Designing a minibinder against a Sphaerisporangium anti-sigma factor antagonist

The target is an anti-sigma factor antagonist from Sphaerisporangium.

Target sequence: MGHSLHRPAEKLLGGKGCTSMPASQHGPHVEIRVERLEHCTVLRVLGELDFQGTPMFYAHIDGAWASDQGGPRLVIDLHEMRFCDSAGLGALVYAFNQVTSAKGRLLLAAVPVHLRRRMRISGLERHLESRETVEQAVNELCEP

Starting binder: MKKEIEILRKIINYLFEVPQKIMKRLMSSGSGSSSKKAEEAYKLFAKLADKVFDEIEELDEKQQ

Folding the sequences together gives this model.
């Protein structure tokens, strides 16, 4: 795999970021955990959002399992994401477009600093809204 | 310059979409027989996008 990472403690992103110590020692390259709450869904990304990881991520987004009372309400929790290349960022943009097209709302949570910087310089920050913690995003988005 | 950054932003947005569309197509059609070549192409586009990001970051930092 060409997904070797350096400086896992800094969560270096930008397509070349990698970690030498994956969050799961012998788990899958990426894991998507879905937690359905009363008014929203939390989608937690663990591992690497790249060529091997994005198919699973796309499948969960296409599954559309947010609340149905007004369109999907989705929190994407990134605090255990160890790597995200530029195509992974594109997958987050895809999620935003799908949720917005369904008249829902998307918040990112715990976005690594390097990825947030790329979101800012590419102009995506205005669309990919984020909160510092999962709890902040859930409290904001999952209240009626 | 701001115009150069805006052009690079448009390029980066297109570079986001190519790997996404390739992957979505492969997932929906079930044509994964050349998945190794698709992976190599995906990585090439992702790496190109990363290089464009690096250029934008350098230009943005110099104007900060």
């Amino acid at each position: 795999m060409g997904h070797s990472l350096h400086r896992p403690a800094e969560k270096l992103l930008g397509g070349k970021g990698c970690t030498s110590m994956p969050a799961s020692q012998h788990g899958p390259h990426v894991e998507i955990r879905v937690e359905r709450l009363e008014h929203c869904t939390v989608l937690r990304v663990l591992g690497e959002l790249d060529f091997q990881g994005t198919p699973m991520f796309y499948a969960h987004i296409d599954g559309a399992w947010a609340s149905d009372q007004g369109g999907p309400r989705l929190v994407i929790d990134l605090h255990e994401m160890r790597f995200c290349d530029s195509a992974g960022l594109g997958a987050l943009v895809y999620a935003f477009n799908q949720v917005t097209s369904a008249k829902g709302r998307l918040l990112l949570a715990a976005v690594p600093v390097h990825l947030r910087r790329r979101m800012r310089i590419s102009g995506l920050e205005r669309h990919l809204e984020s909160r510092e913690t999962v709890e902040q995003a859930v409290n904001e988005l999952c209240e009626p | 310059m701001k115009k150069e950054i805006e052009i690079l932003r448009k390029i980066i947005n297109y570079l986001f979409e190519v790997p996404q569309k390739i992957m979505k197509r492969l997932m929906s059609s079930g044509s994964g027989s050349s998945s190794k070549k698709a992976e190599e192409a995906y990585k090439l586009f992702a790496k190109l996008a990363d290089k464009v990001f690096d250029e934008i970051e350098e230009l943005d930092e110099k104007q900060q």

All structures and outcomes here are computed predictions, not experimental measurements.

Round 1. D54Y+E57S changes two acids on the binder's second helix. D54 forms a salt bridge with target R118, while E57 pairs with target R117 and rests on I121. With both installed, the binder is predicted to be inferior to the parent, the best design so far. No reliable pose emerges, but removing two negative charges opposite two arginines is a plausible cause.

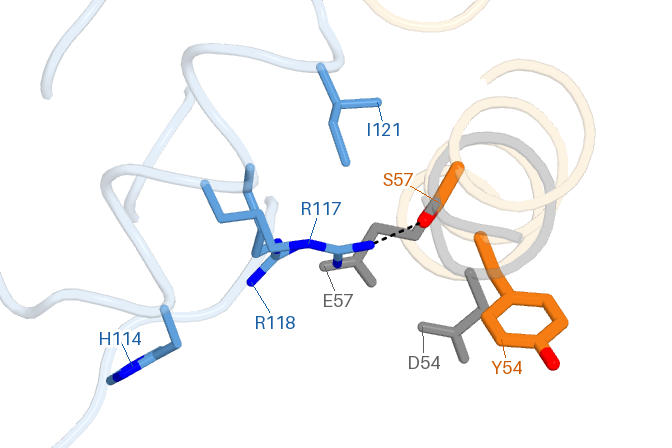
D54Y and E57S beside target R117, R118 and I121, with old side chains gray, new ones orange and target residues blue. The close-ups each come from a single predicted structure, whose polar contacts are dashed; a bond that most other predictions lack is treated as absent in the text.

Round 2. Q20Y+Y42F+E57M spans both helices. Q20, on the first, lies against target Y58 and Y94; Y42 touches target D50, F51 and A87; and E57 pairs with target R117. The combination impairs predicted binding. Its placement is uncertain, so extra bulk at 20, the missing hydroxyl at 42 and the lost charge at 57 all remain suspects.

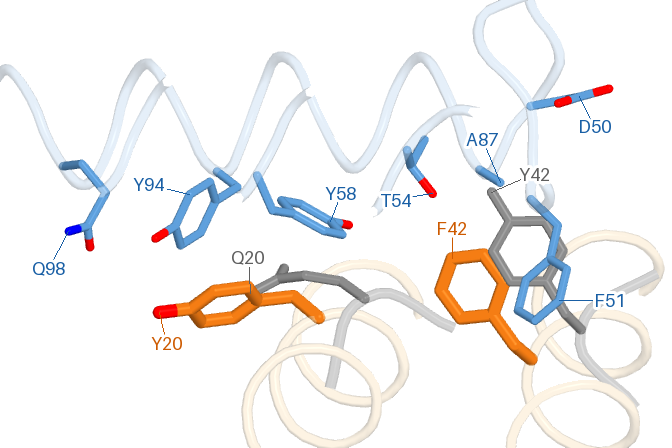
Q20Y and Y42F with target F51, Y58, A87 and Y94.

Round 3. E39D+F53N shortens an acid touching target F51 and replaces a ring nestled among target S86, L89, R118, I121 and S122. The variant is predicted to be strongly affinity-lowering, and it finds no convincing pose. A small polar asparagine probably suits that partly greasy patch poorly, though E39D may contribute.

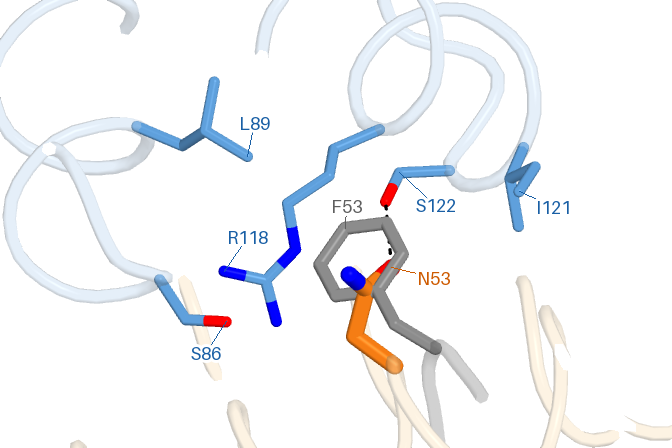
F53N among target S86, L89, R118, I121 and S122.

Round 4. A46T+F53L changes the same ring, along with an alanine that only grazes target D85, S86 and A87. This binder is predicted to hold the target more tightly and becomes the parent. T46 settles against target A87, L53 touches R118, and the binder's K43 now reaches target F51, although its M23 and Y42 give up some contacts. Threonine may fill spare room while leucine, unlike asparagine, keeps position 53 hydrophobic.

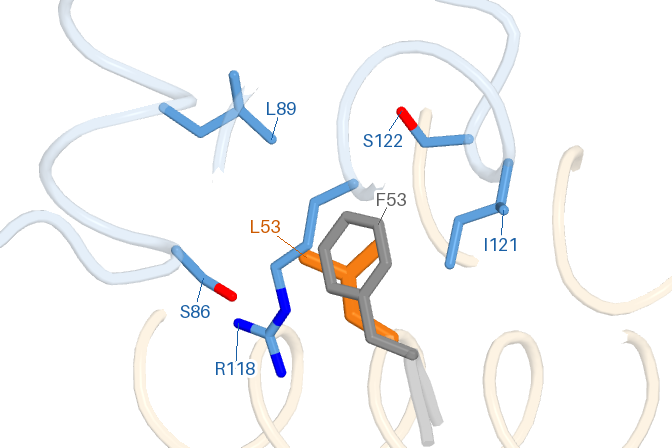
F53L among target S86, L89, R118, I121 and S122.

Round 5. F16E+E61Q replaces a first-helix ring lying on target L89, G90 and L124, plus an acid at the edge of target R117. Set against the parent, its predicted binding is far weaker. There is no trustworthy pose to inspect, but pressing a carboxylate into a nonpolar patch is the likelier problem.

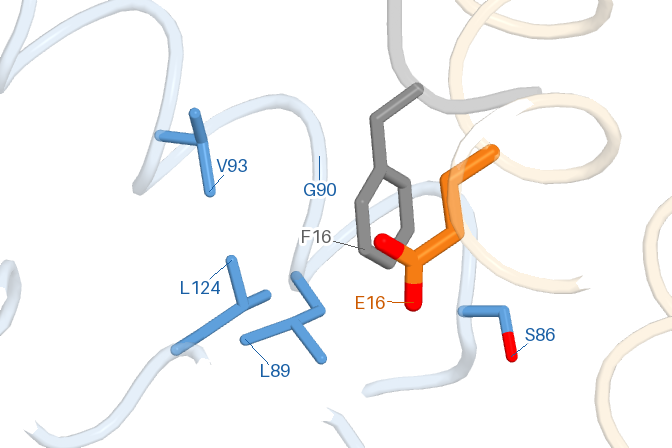
F16E facing target L89, G90 and L124.

Round 6. M23F+K24L+Y42M alters three contacts. M23 rests on target P55 and Y58, K24 on Y94, and Y42 touches target F51 while hydrogen bonding to T54. With these installed, the binder is expected to be much inferior. The model cannot place it reliably. A rigid ring may crowd position 23, and methionine cannot replace the tyrosine's hydroxyl.

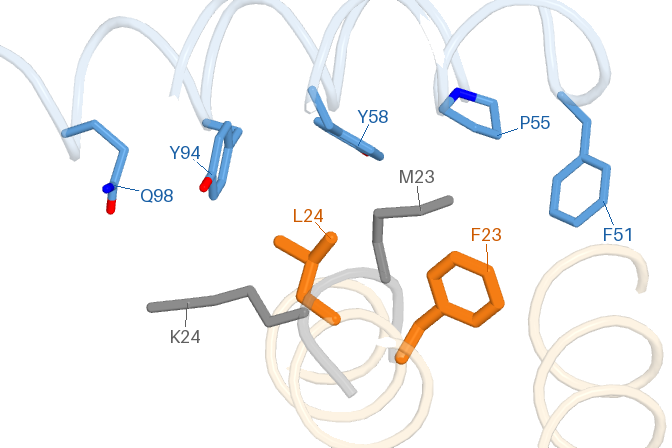
M23F and K24L near target P55, Y58 and Y94.

Round 7. R9T+A49G shrinks two residues. R9 hydrogen bonds to the backbone of target I121 and touches S122, while A49 just brushes target S86. The pair impairs modelled binding. T9 retains both contacts, and the binder's T46 and L53 gain contacts with target S86, but its D50 loses packing there and the salt bridge to R118. Glycine may loosen the helix next to that acid.

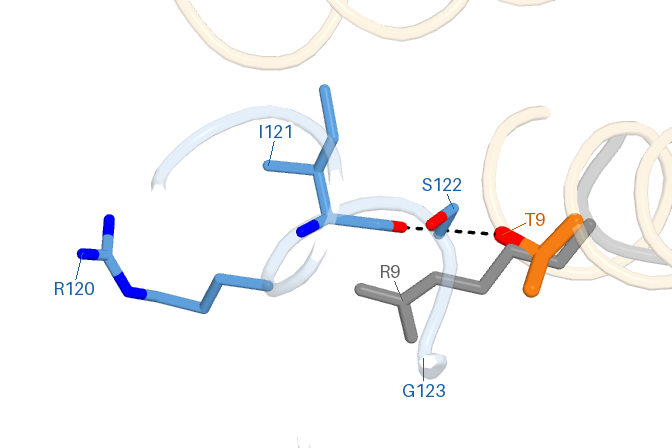
R9T beside target R120, I121, S122 and G123.

Round 8. R9G+F16H+K24D works along the first helix, where R9 meets target I121 and S122, F16 covers L89, G90 and L124, and K24 leans on Y94. The prediction is a large loss of affinity, with no dependable pose. Histidine makes position 16 more polar, as glutamate did, but a helix-weakening glycine and a new acid could also be responsible.

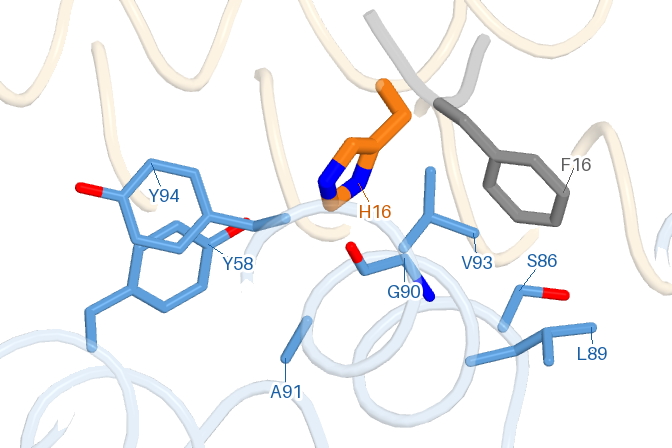
F16H, laid onto the earlier design's pose, near target L89, G90 and V93.

Round 9. Q20Y+A49V enlarges the glutamine against target Y58 and Y94 and the alanine skimming target S86. This binder is predicted to bind far more loosely, and its position is unresolved. Both variants carrying Y20 have lost, which suggests limited room beside the target's tyrosines, though neither tests it alone.

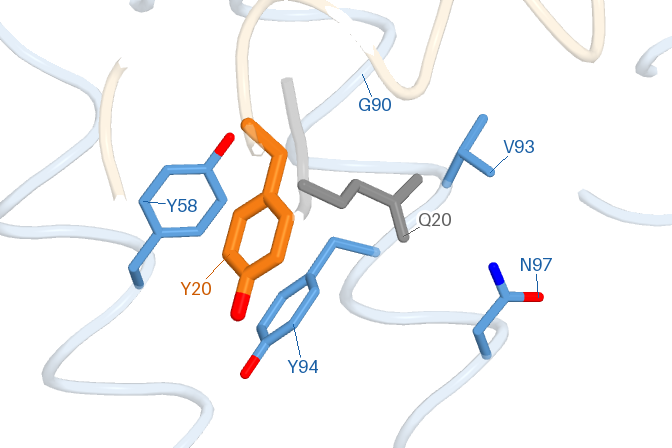
Q20Y near target Y58, V93, Y94 and N97.

Round 10. D50E+E61D lengthens one acid and shortens another. The binder's D50 hydrogen bonds to target S86 and pairs with R118, but sits near the like-charged D85; E61 hardly reaches target R117. Compared with the parent, predicted binding is superior, and both substitutions are carried forward. E50 keeps the salt bridge and the hydrogen bonds involving backbone, D61 pairs with target R117, and T46 gains a backbone hydrogen bond to target S86. Better-placed charges probably help. E50 also sits clear of target D85 in this model.

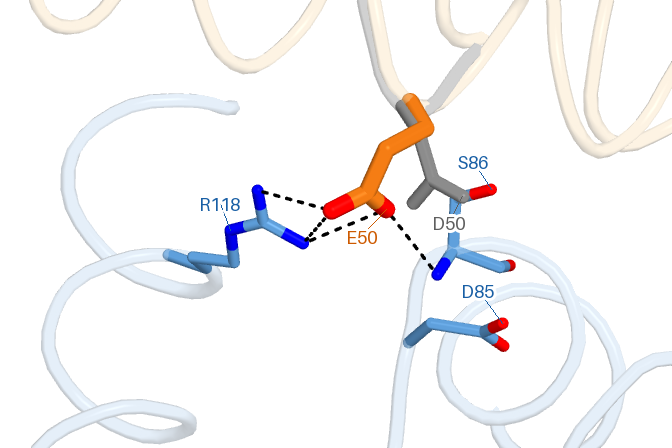
D50E with target D85, S86 and R118.

Round 11. K43Q+E57Y replaces a lysine on target F51 and a glutamate on target I121. With these installed, the binder is expected to be markedly inferior. Yet Q43 still touches F51, and Y57 reaches both R117 and I121 on the target. The contacts do not explain the drop, though losing an acid near the arginines might.

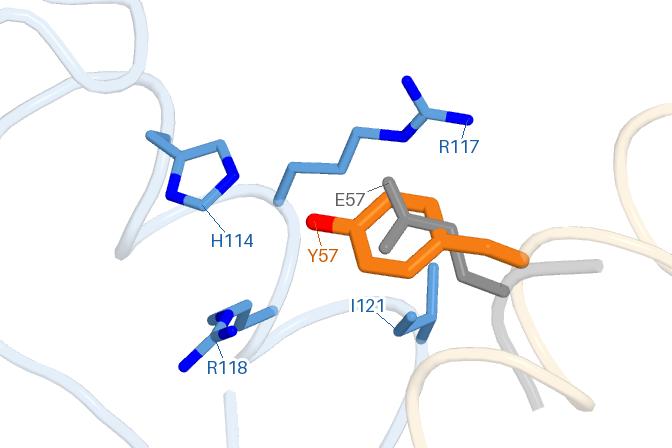
E57Y near target R117, R118 and I121.

Round 12. N13L+E57M changes an asparagine with only glancing contact to target S122 and L124, and again the glutamate on I121. The pair weakens predicted binding. L13 packs against target L124 and M57 against R118 and I121, while T46 loses its hydrogen bond to target S86. Every variant that neutralizes position 57 has lost, suggesting that extra packing is no substitute for its charge.

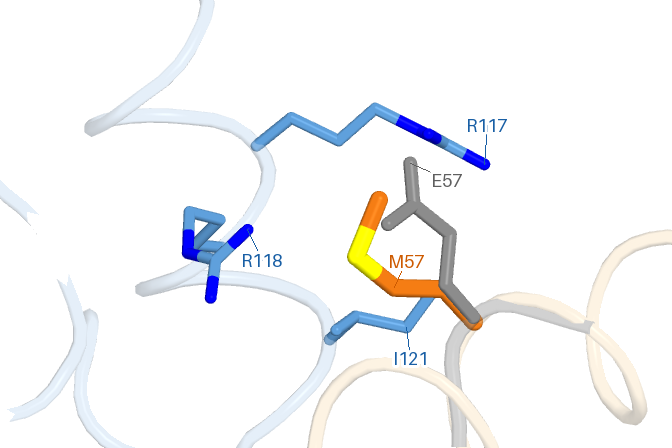
E57M with target R117, R118 and I121.

Round 13. F16L+E39T replaces the ring on target L89, G90 and L124, and an acid that now has no lasting target contact. The variant is predicted to be affinity-enhancing and becomes the parent. L16 contacts target S86, L89 and G90, and T39 picks up F51. Unlike glutamate or histidine, leucine keeps position 16 fully nonpolar, although the gain could come from either substitution.

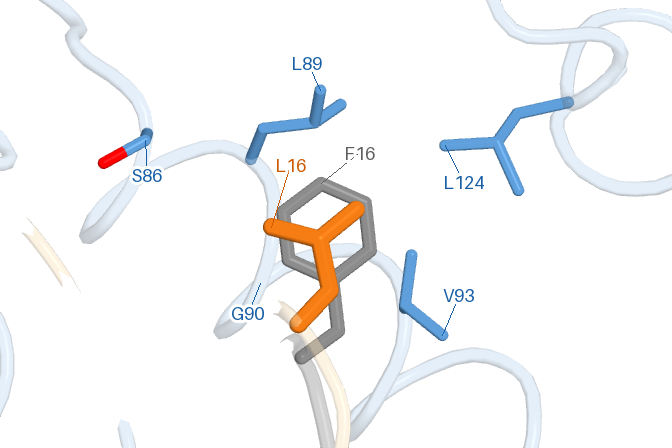
F16L among target S86, L89, G90 and L124.

Round 14. K24Q+E40A+I56L changes the lysine on target Y94, an acid without steady target contact, and an isoleucine on target I121. This binder is modelled as binding more tightly, so all three are kept. Q24 stays on Y94, A40 makes no regular contact, and L56 reaches target S122 as well as I121. The binder's E57 also gains packing with target R117. A snugger fit there, or the helix-friendly alanine and leucine, may account for the gain.

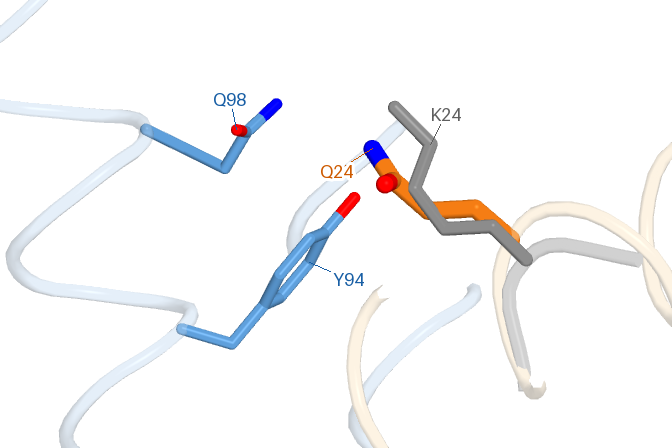
K24Q beside target Y94 and Q98.

Round 15. M27I+L56M+D61H alters a methionine on target Y58 and A59, the leucine on I121 and S122, and the acid paired with R117. Against the parent, predicted binding is about the same, and the parent stays. I27 keeps its contacts, M56 retains only target I121, and H61 gives up the salt bridge. The binder's L53 and E57 also lose some packing. These contacts may be dispensable, or I27 may compensate in a way the contacts do not show.

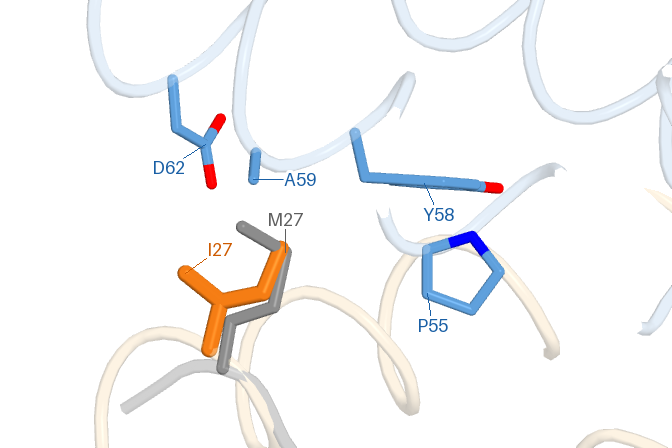
M27I near target P55, Y58, A59 and D62.

Round 16. Q20I+L48I+D54N starts from a Q20 that touches target Y58, V93 and Y94 and hydrogen bonds to N97. L48 has no stable target contact, and D54 pairs with target R118. With these installed, the binder is predicted to be roughly equivalent, so the parent is retained. I20 lies on target G90, V93 and Y94, and N54 hydrogen bonds to R118. The binder's I12 and N13 gain contacts with target S122, while R9, L16 and T39 lose some of theirs. The trades appear to cancel.

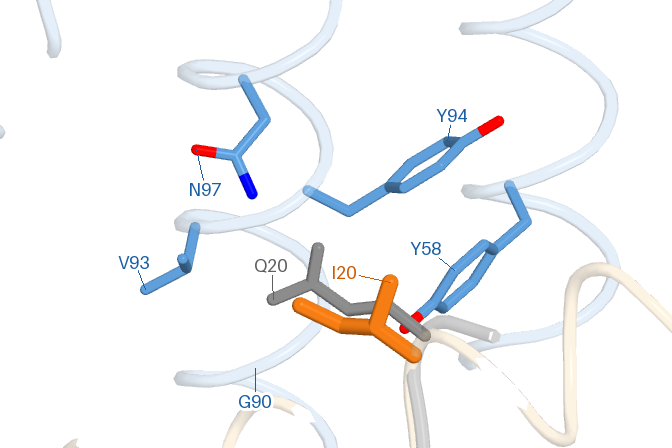
Q20I among target Y58, G90, V93, Y94 and N97.

The best design overall comes from round 14 and carries F16L+K24Q+E39T+E40A+A46T+D50E+F53L+I56L+E61D. It is predicted to bind far better than the start, with a confidently modelled interface.

Final binder: MKKEIEILRKIINYLLEVPQKIMQRLMSSGSGSSSKKATAAYKLFTKLAEKVLDELEELDDKQQ

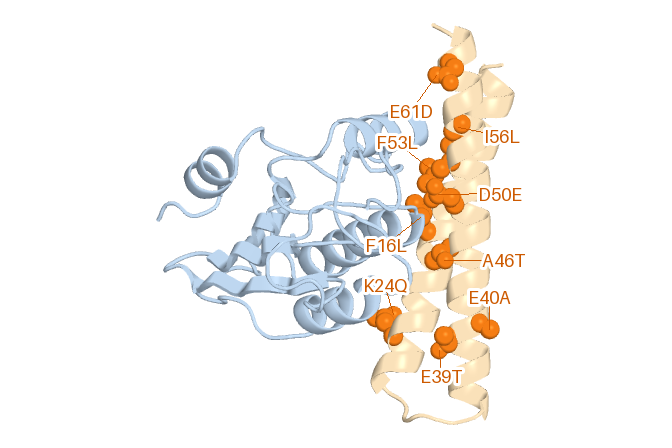
The final complex, with the target pale blue, the binder pale orange and side chains that differ from the start as orange spheres.

The predictions favor nonpolar side chains at binder positions 16 and 53, near target S86 and L89, and at 56, on target I121. Leucine serves at all three. Along the first helix, R9 bonds to the target backbone at R120 and I121, while Q20, M23, Q24 and M27 cover the surface around target Y58 and Y94. Isoleucine appears tolerated at 20 and 27. On the second helix, T39, Y42 and K43 gather around target F51, and T46 meets S86 and A87.

They also favor acids facing target R117, R118 and R120, supplied by the binder's E50, D54, E57, D60 and D61. The case for keeping the charge is strongest at 57, while 54 and 61 can lose theirs in otherwise altered variants with little predicted change. E50 lies near target D85 in the final model, so that repulsion remains.

The choices to avoid are polar residues at 16 or 53, tyrosine at 20, an uncharged residue at 57, and probably replacing the alanine at 49. Because every round combines substitutions, these preferences are inferred from patterns, and none is established for a single residue alone.